# Mutating a nanobody against an archaeal Cdc45 homolog

The starting design is a 119-residue nanobody modelled against the cell division control protein 45 homolog of Saccharolobus solfataricus.

Target sequence: MVKRNSKEIVMEVFLGEPNNQEIREVVRNVYSKDNLCLSAYYSIEPILFSFIISKNTKNSFTLSFIPEECETQIRLDANGKWIIDNKKKYFLGQNSFCSYLPITAEDVLPIVSCIITSTILDRRSLSEWELETIREMEKFDMTIEKNLKIPAYKTLPAFLSLMFSLDPYIPGISGNRENAISLIREVNASEISKLEDLNESQLNTLLFRIISTIVKENPKFTRDDIITDRFFYLDYDILELAFSLIYSFDTIGSNEILQFVLSSSYAEALISRFRQTLSKGFSINSIENKQSYYIVETSNLTSPLLAQIILLQLQKIRRDKMIVIRDNDRLFTSRFFIPSVKKEGLIKIDDRVKNLIGI

Starting nanobody: EVQLVESGGGLVQPGGSLRLSCAASGFTFSSYAMYWYRQAPGKGRELVAGISSGGSTYYADSVKGRFTISRDNAKNTLYLQMNSLRPEDTAVYYCATYTIEGDKVTIYWGQGTLVTVSS

The predicted pose of the binder on its target:
Amino acid sequence: MVKRNSKEIVMEVFLGEPNNQEIREVVRNVYSKDNLCLSAYYSIEPILFSFIISKNTKNSFTLSFIPEECETQIRLDANGKWIIDNKKKYFLGQNSFCSYLPITAEDVLPIVSCIITSTILDRRSLSEWELETIREMEKFDMTIEKNLKIPAYKTLPAFLSLMFSLDPYIPGISGNRENAISLIREVNASEISKLEDLNESQLNTLLFRIISTIVKENPKFTRDDIITDRFFYLDYDILELAFSLIYSFDTIGSNEILQFVLSSSYAEALISRFRQTLSKGFSINSIENKQSYYIVETSNLTSPLLAQIILLQLQKIRRDKMIVIRDNDRLFTSRFFIPSVKKEGLIKIDDRVKNLIGI
Amino acid sequence: EVQLVESGGGLVQPGGSLRLSCAASGFTFSSYAMYWYRQAPGKGRELVAGISSGGSTYYADSVKGRFTISRDNAKNTLYLQMNSLRPEDTAVYYCATYTIEGDKVTIYWGQGTLVTVSS
């Protein structure tokens, strides 16, 4: 019996599952344009999507952050993600724009990095469609395994992997060298041991300590939040690379994303810069909730976007206001939070900027 | 109005040499990094070499020691000297650059020049 109330029909058409084959065809048609102009919002995912497409256009490609300037548009609203092309709208739900790109050997790394970055920024799990898309990359030697959601757990000393963990953020451990070392000693492991090398007893003790610490701030955190699908390509840990991309995008700008898309070996520079920054240690010292922004006092954490990612996990903020970092006597944010300023990377909050953004 | 026009492609025997040129117009050439890409049949475009506005160079491992990128800012021309050519170098070679201006990032591609390495 068909329901007279069209709620079920509306939810399937409007708020239900995307038509993935139709969206894939739209993306293919966008590739075929000789001169492509694409309007997007200022964020890592639309920028990665756009730059990957640009490698395959015939003549020129323009990415514009001016709304509706181009006939091809990628948008985000309260319902999810949209592609607009030739005045038609295509709903993606929460799926990454990059999950609809053609997969070639040359683009595996930027595509998978885009998908994983999208899940971090959106604070969500991979969809079934996104996971199926990444599994297609196994023919190009993508490695997929269920394991620790801790960066570089195969390659770094365990205390560094713990110290570098931003999602999950581990209170008292993330950014804290001495406490990360102490935790590794508590589970009877060597400071030079890798997390991958822990035996079952050591691992279970470690996970108990981590979960016990996190649940004090997030009571719903479970083992399923720290044992997840992990992705590796050309020896890169895609989780670590995704955070390295977020850091360089937020602190330096979209040119870092372009360099990565144009040359996948740029991943080494991104990861090295991120590791060097994190190795100094960092802390979030206090939060002030102002009318139109949060002031976050930090030591050595210069990315307002990374601070947002951490503070949302700790349930200390909502995604409703921009982040302003105070580091000693410096007060700044990034273009991600005030894109109208049109300056890439970090933006000092001075009188000129306050006037431009009305604060 | 930005135009990139490649030339110098052709058929060459293994071990031979070619010099590609890219004539650039419609922008301040000396201010921008320039790139050579190539696309073999059935494959995506891959970076071959790059040269910054200041003259710093980059090469893909597959061409290092065999190819040399250079630029002549007075003539608005980018070059790729290709030596010791191999059949796997067969591809369409593209010149590229990009501009970043406030709200816009634009990437420009040339039309390509075919290089065939075959006996």

All structures and binding outcomes here are predicted, and none is measured. Numbering runs sequentially along each chain and follows no antibody scheme.

The nanobody's CDR3 lies alongside a target strand, with binder D103, V105, I107 and framework W109 making backbone hydrogen bonds to target F65, L63, F61 and N59. Binder Y35, Y37 and Y98 meet a target helix carrying N255, L258, Q259 and L262. Each mutant is made from, and compared with, the best nanobody so far, called the parent.

## Y98N/Y108H

In CDR3, Y98 hydrogen-bonds to target N255 and Q259 and rests against L258 and L262, while Y108 only grazes target N59 and S60. The calculation strongly disfavors this mutant. No reliable binding pose emerges. A small, polar asparagine probably cannot cover the leucines as a ring does, although either mutation could be responsible.

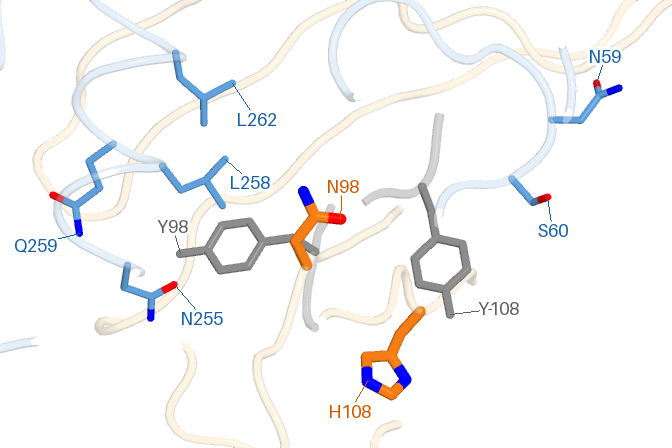
Y98N/Y108H is shown with target N59, S60, N255, L258, Q259 and L262, with old side chains gray, new ones orange and target residues blue. In every panel, a dashed line is a polar contact in that particular model; the text follows the consensus of the predictions, so the two can differ.

## S52F

S52, in CDR2, has no consistent contact with the target. The mutant is probably disfavored, and the parent stays. Phenylalanine finds no partner either. Elsewhere, binder Y98 loses its hydrogen bond to target N255, but nothing at the mutated site explains the result.

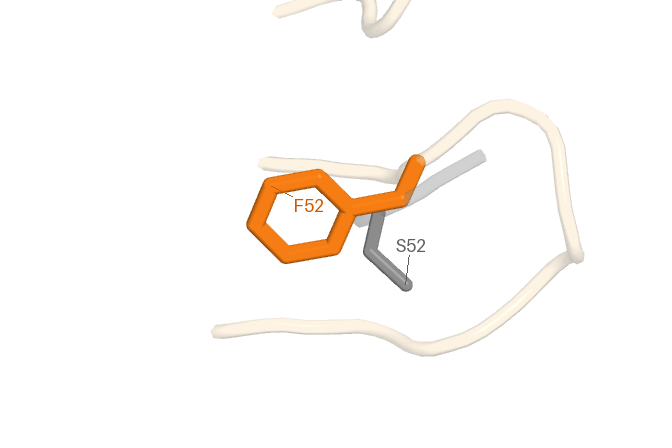
S52F is shown with no target residue near enough to draw.

## Y37F/V105I

Framework Y37 leans on target L262, and V105 in CDR3 touches target F51 while pairing with the L63 backbone. Favored by the calculation, this mutant becomes the parent. Those contacts persist, and the I105 side chain also reaches target L63 and F65. Better filling of this hydrophobic patch is a plausible reason, though the mutations are not separated.

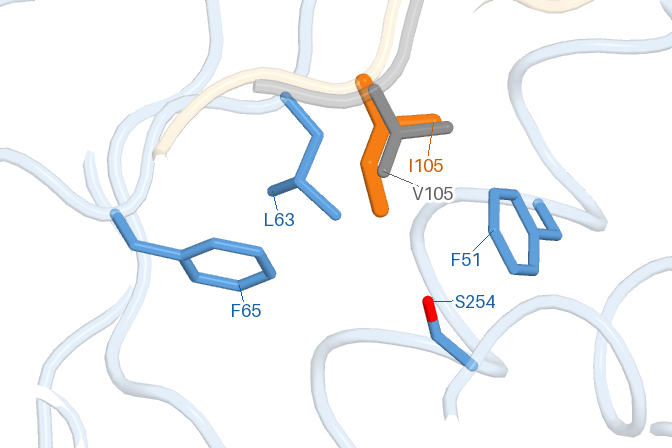
V105I is shown among target F51, L63, F65 and S254.

## G102E/I105V

G102, in CDR3, hydrogen-bonds through its backbone to target R335, and I105 contacts target F51, L63 and F65. The calculation has no clear preference, so the parent is retained. E102 keeps the backbone bond without gaining a salt bridge, and V105 gives up side-chain contact with target L63 and F65. Either isoleucine's extra reach matters little, or glutamate offsets its loss.

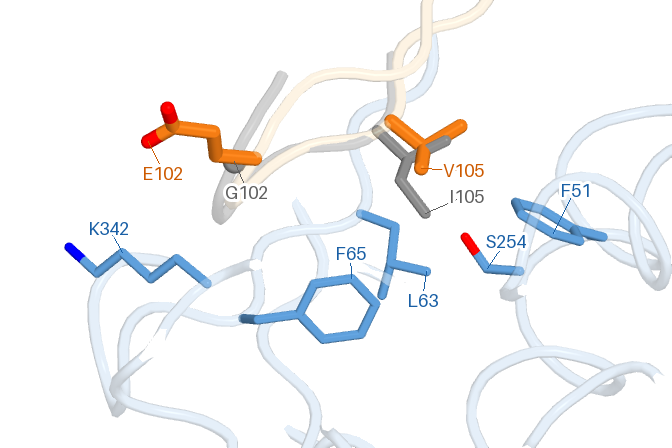
G102E/I105V is shown with target F51, L63, F65, S254 and K342.

## I105N/T106V

I105 occupies the hydrophobic patch, and its neighbor T106 hydrogen-bonds to target T62. This pair is heavily disfavored. The nanobody can no longer be placed with confidence. A polar amide facing nonpolar residues and a valine lacking threonine's hydroxyl could each undermine the strand pairing.

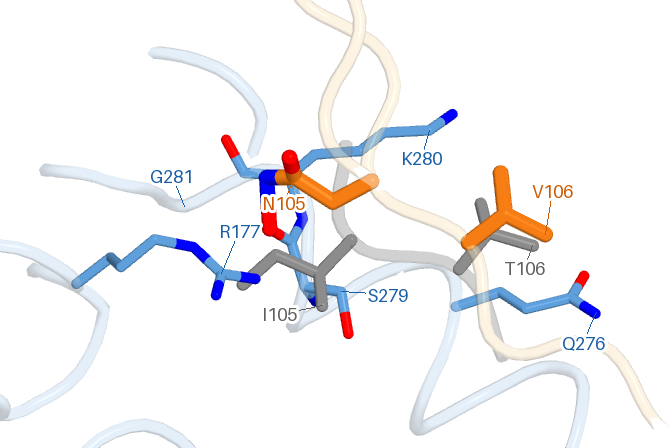
I105N/T106V is shown with the parent laid onto the mutant's pose, near target R177, Q276, S279, K280 and G281.

## F37Y/A96V

F37 touches target L262, whereas A96, at the base of CDR3, makes no lasting target contact. The calculation favors the mutant, and both mutations carry forward. The restored tyrosine lies against target K55 and L262 and hydrogen-bonds to the L262 backbone. Its hydroxyl may supply the gain, although V96, still without a target contact, could help by supporting the loop.

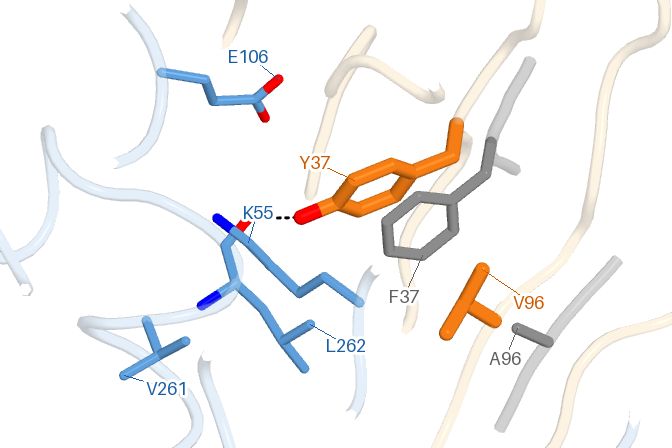
F37Y/A96V is shown with target K55, E106, V261 and L262.

## S52Y/P87A/I100R

S52 brushes target Q259, framework P87 has no stable partner, and I100 in CDR3 contacts target N255, L258 and E344. The combination is disfavored. Y52 hydrogen-bonds to target Q259, and A87 stays out of contact. R100 bonds to target S254 and forms a salt bridge with E344, but approaches the positive R335. That repulsion, or binder Y98's reduced packing against the helix, may outweigh the new bonds.

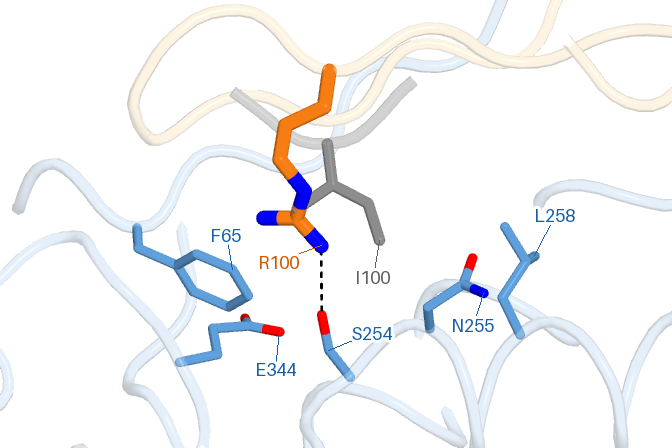
I100R is shown with target F65, S254, N255, L258 and E344.

## A33S/Y37F/S52Y

A33, in CDR1, rests against target Q259, which S52 only skims, and Y37 engages target K55 and L262. Here the calculation strongly disfavors the mutant. S33 loses its contact, Y52 hardly reaches the target, and F37 keeps only its packing against target L262. The losses at positions 33 and 37 may compound each other.

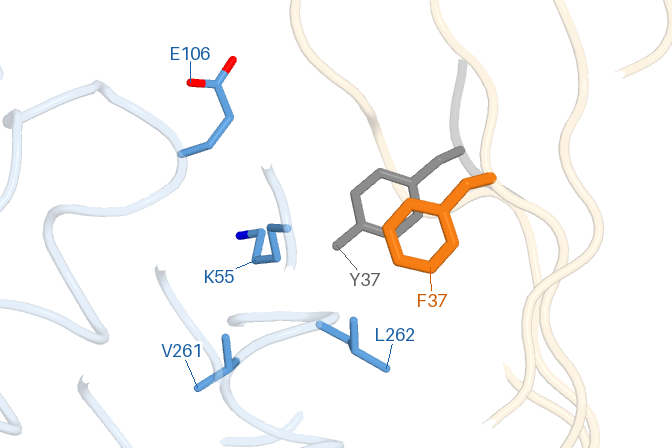
Y37F is shown with target K55, E106, V261 and L262.

## S52Y/I100R/K104R

S52 lies at the edge of target Q259, and I100 touches target N255, L258 and E344. K104, in CDR3, contacts target T62 and forms a salt bridge with E69. The mutant is neither favored nor disfavored, and the parent stays. Y52 bonds to target Q259, R100 pairs with target E344, and R104 preserves the salt bridge. The better showing than S52Y/P87A/I100R could reflect either adding R104 or keeping P87.

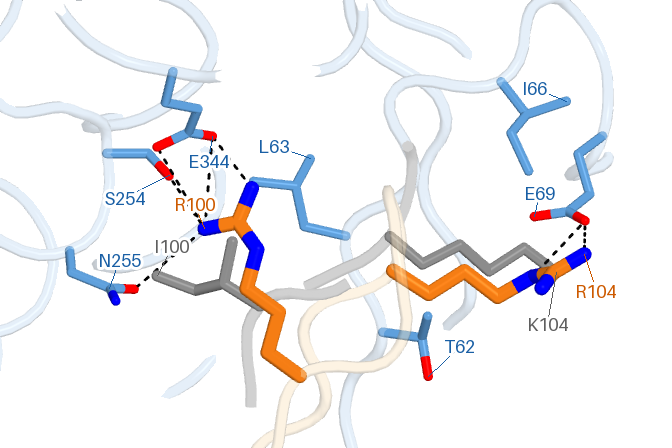
I100R/K104R is shown with target T62, L63, I66, E69, S254, N255 and E344.

## Y37F/K104R

Y37 touches target K55 and bonds to the L262 backbone, while K104 pairs with target E69. The calculation disfavors this pair. R104 maintains the salt bridge, but F37 loses both the backbone bond and the contact with target K55. The missing hydroxyl is therefore the likelier cause in this parent.

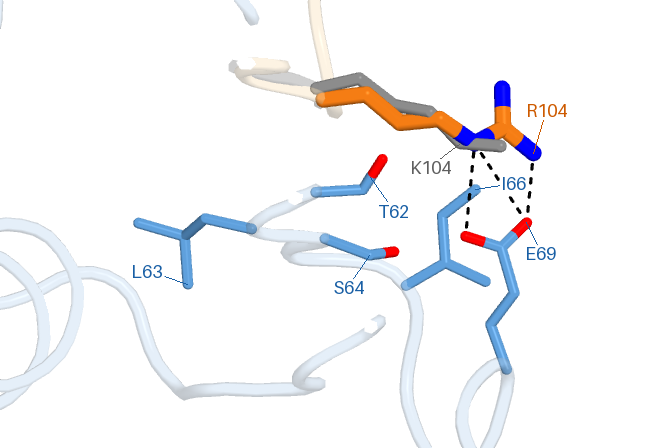
K104R is shown with target T62, L63, S64, I66 and E69.

## G44E/L47F/S53R

Framework G44 and CDR2 S53 lack steady target contacts in the parent. Framework L47 touches target S263 and bonds through its backbone to target E106. The calculation is essentially indifferent, and the mutant is not kept. F47 adds contact with target L262, while E44 and R53 merely graze target N56 and N255, respectively. Together these additions appear to contribute little.

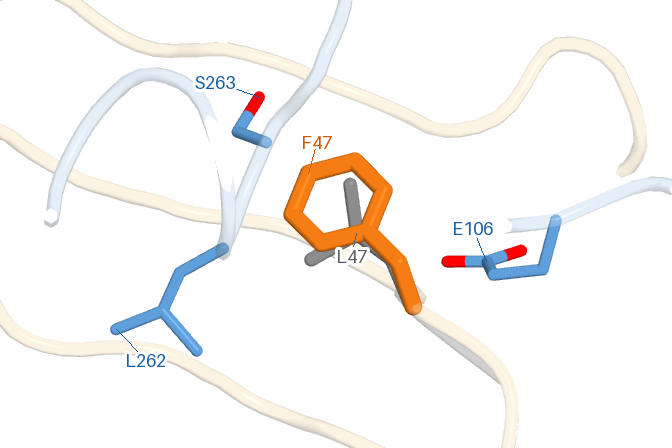
L47F is shown with target E106, L262 and S263.

## G44E/L47F/T77S/I100R

Framework G44 and T77 have no regular partners, L47 meets target E106 and S263, and I100 lies against target N255, L258 and E344. This mutant is favored by the calculation and becomes the parent. E44 now contacts target T104, F47 again reaches target L262, and S77 remains uninvolved. R100 bonds to target S254 and pairs with E344, still near R335. Because the contacting mutations all appeared earlier without a net gain, the benefit may depend on the combination.

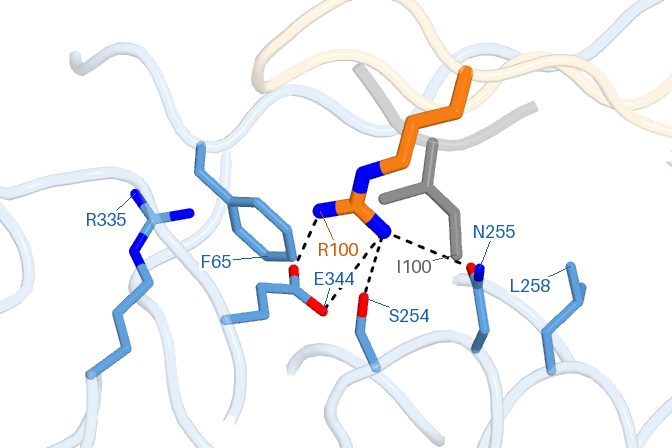
I100R is shown with target F65, S254, N255, L258, R335 and E344.

## S52F/K104R

S52 has no persistent contact in this parent, and K104 touches target T62 and pairs with E69. The calculation slightly favors the mutant, which is carried forward. F52 settles against target Q259, S263 and Y266, while R104 keeps the salt bridge and lies along target I66. Phenylalanine found no partner in the starting design, so its value may depend on the surrounding residues, though arginine could also account for the gain.

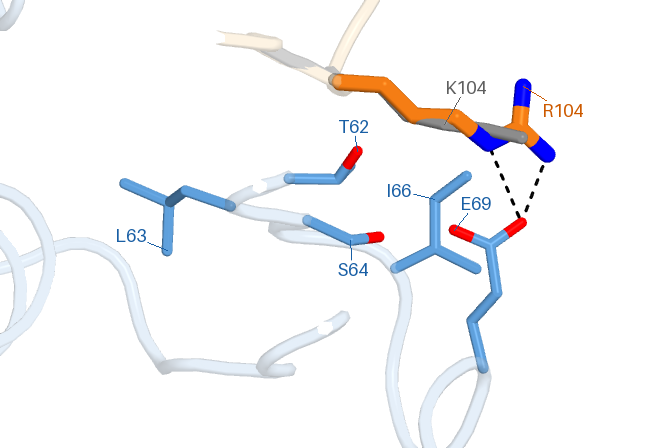
K104R is shown beside target T62, L63, S64, I66 and E69.

## Y98T

Y98 now hydrogen-bonds to target N255 and touches L258. This single mutation is disfavored, and tyrosine stays. T98 still meets target L258 but loses the hydrogen bond, and binder Y35 loses its bond to target Q259. Threonine is probably too short to sustain this polar network.

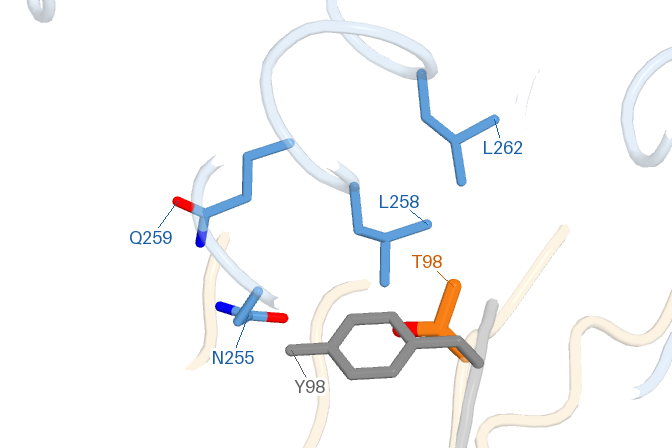
Y98T is shown with target N255, L258, Q259 and L262.

## G44E/L47F/S52F/T77S/A96V/I100R/K104R/V105I

These mutations define the best design, which the calculation strongly favors over the start and models with a confident interface.

Final nanobody: EVQLVESGGGLVQPGGSLRLSCAASGFTFSSYAMYWYRQAPGKEREFVAGIFSGGSTYYADSVKGRFTISRDNAKNSLYLQMNSLRPEDTAVYYCVTYTREGDRITIYWGQGTLVTVSS

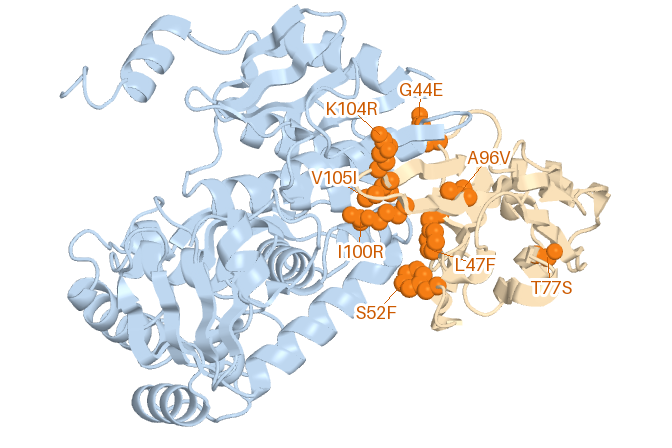
The final complex is shown with the target pale blue, the binder pale orange and side chains that differ from the start as orange spheres.

## What this target wants

The predictions favor a binder whose residues 103 to 109 pair with the target backbone from N59 to F65. Along this stretch they favor isoleucine or valine at binder position 105, against target F51, and accept lysine or arginine at 104, opposite target E69. Binder T106 bonds to target T62, and D103, never varied, pairs with target R335.

Against the helix, the predictions favor tyrosine at binder position 98 and, less certainly, at 37, each combining a ring with a hydrogen-bonding hydroxyl. Binder E44, F47, F52 and R100 add contacts but are favored only in particular combinations.

The calculations argue against shortening binder Y98, removing the Y37 hydroxyl where it bonds to the target backbone, and reversing the nonpolar and polar pattern at binder positions 105 and 106.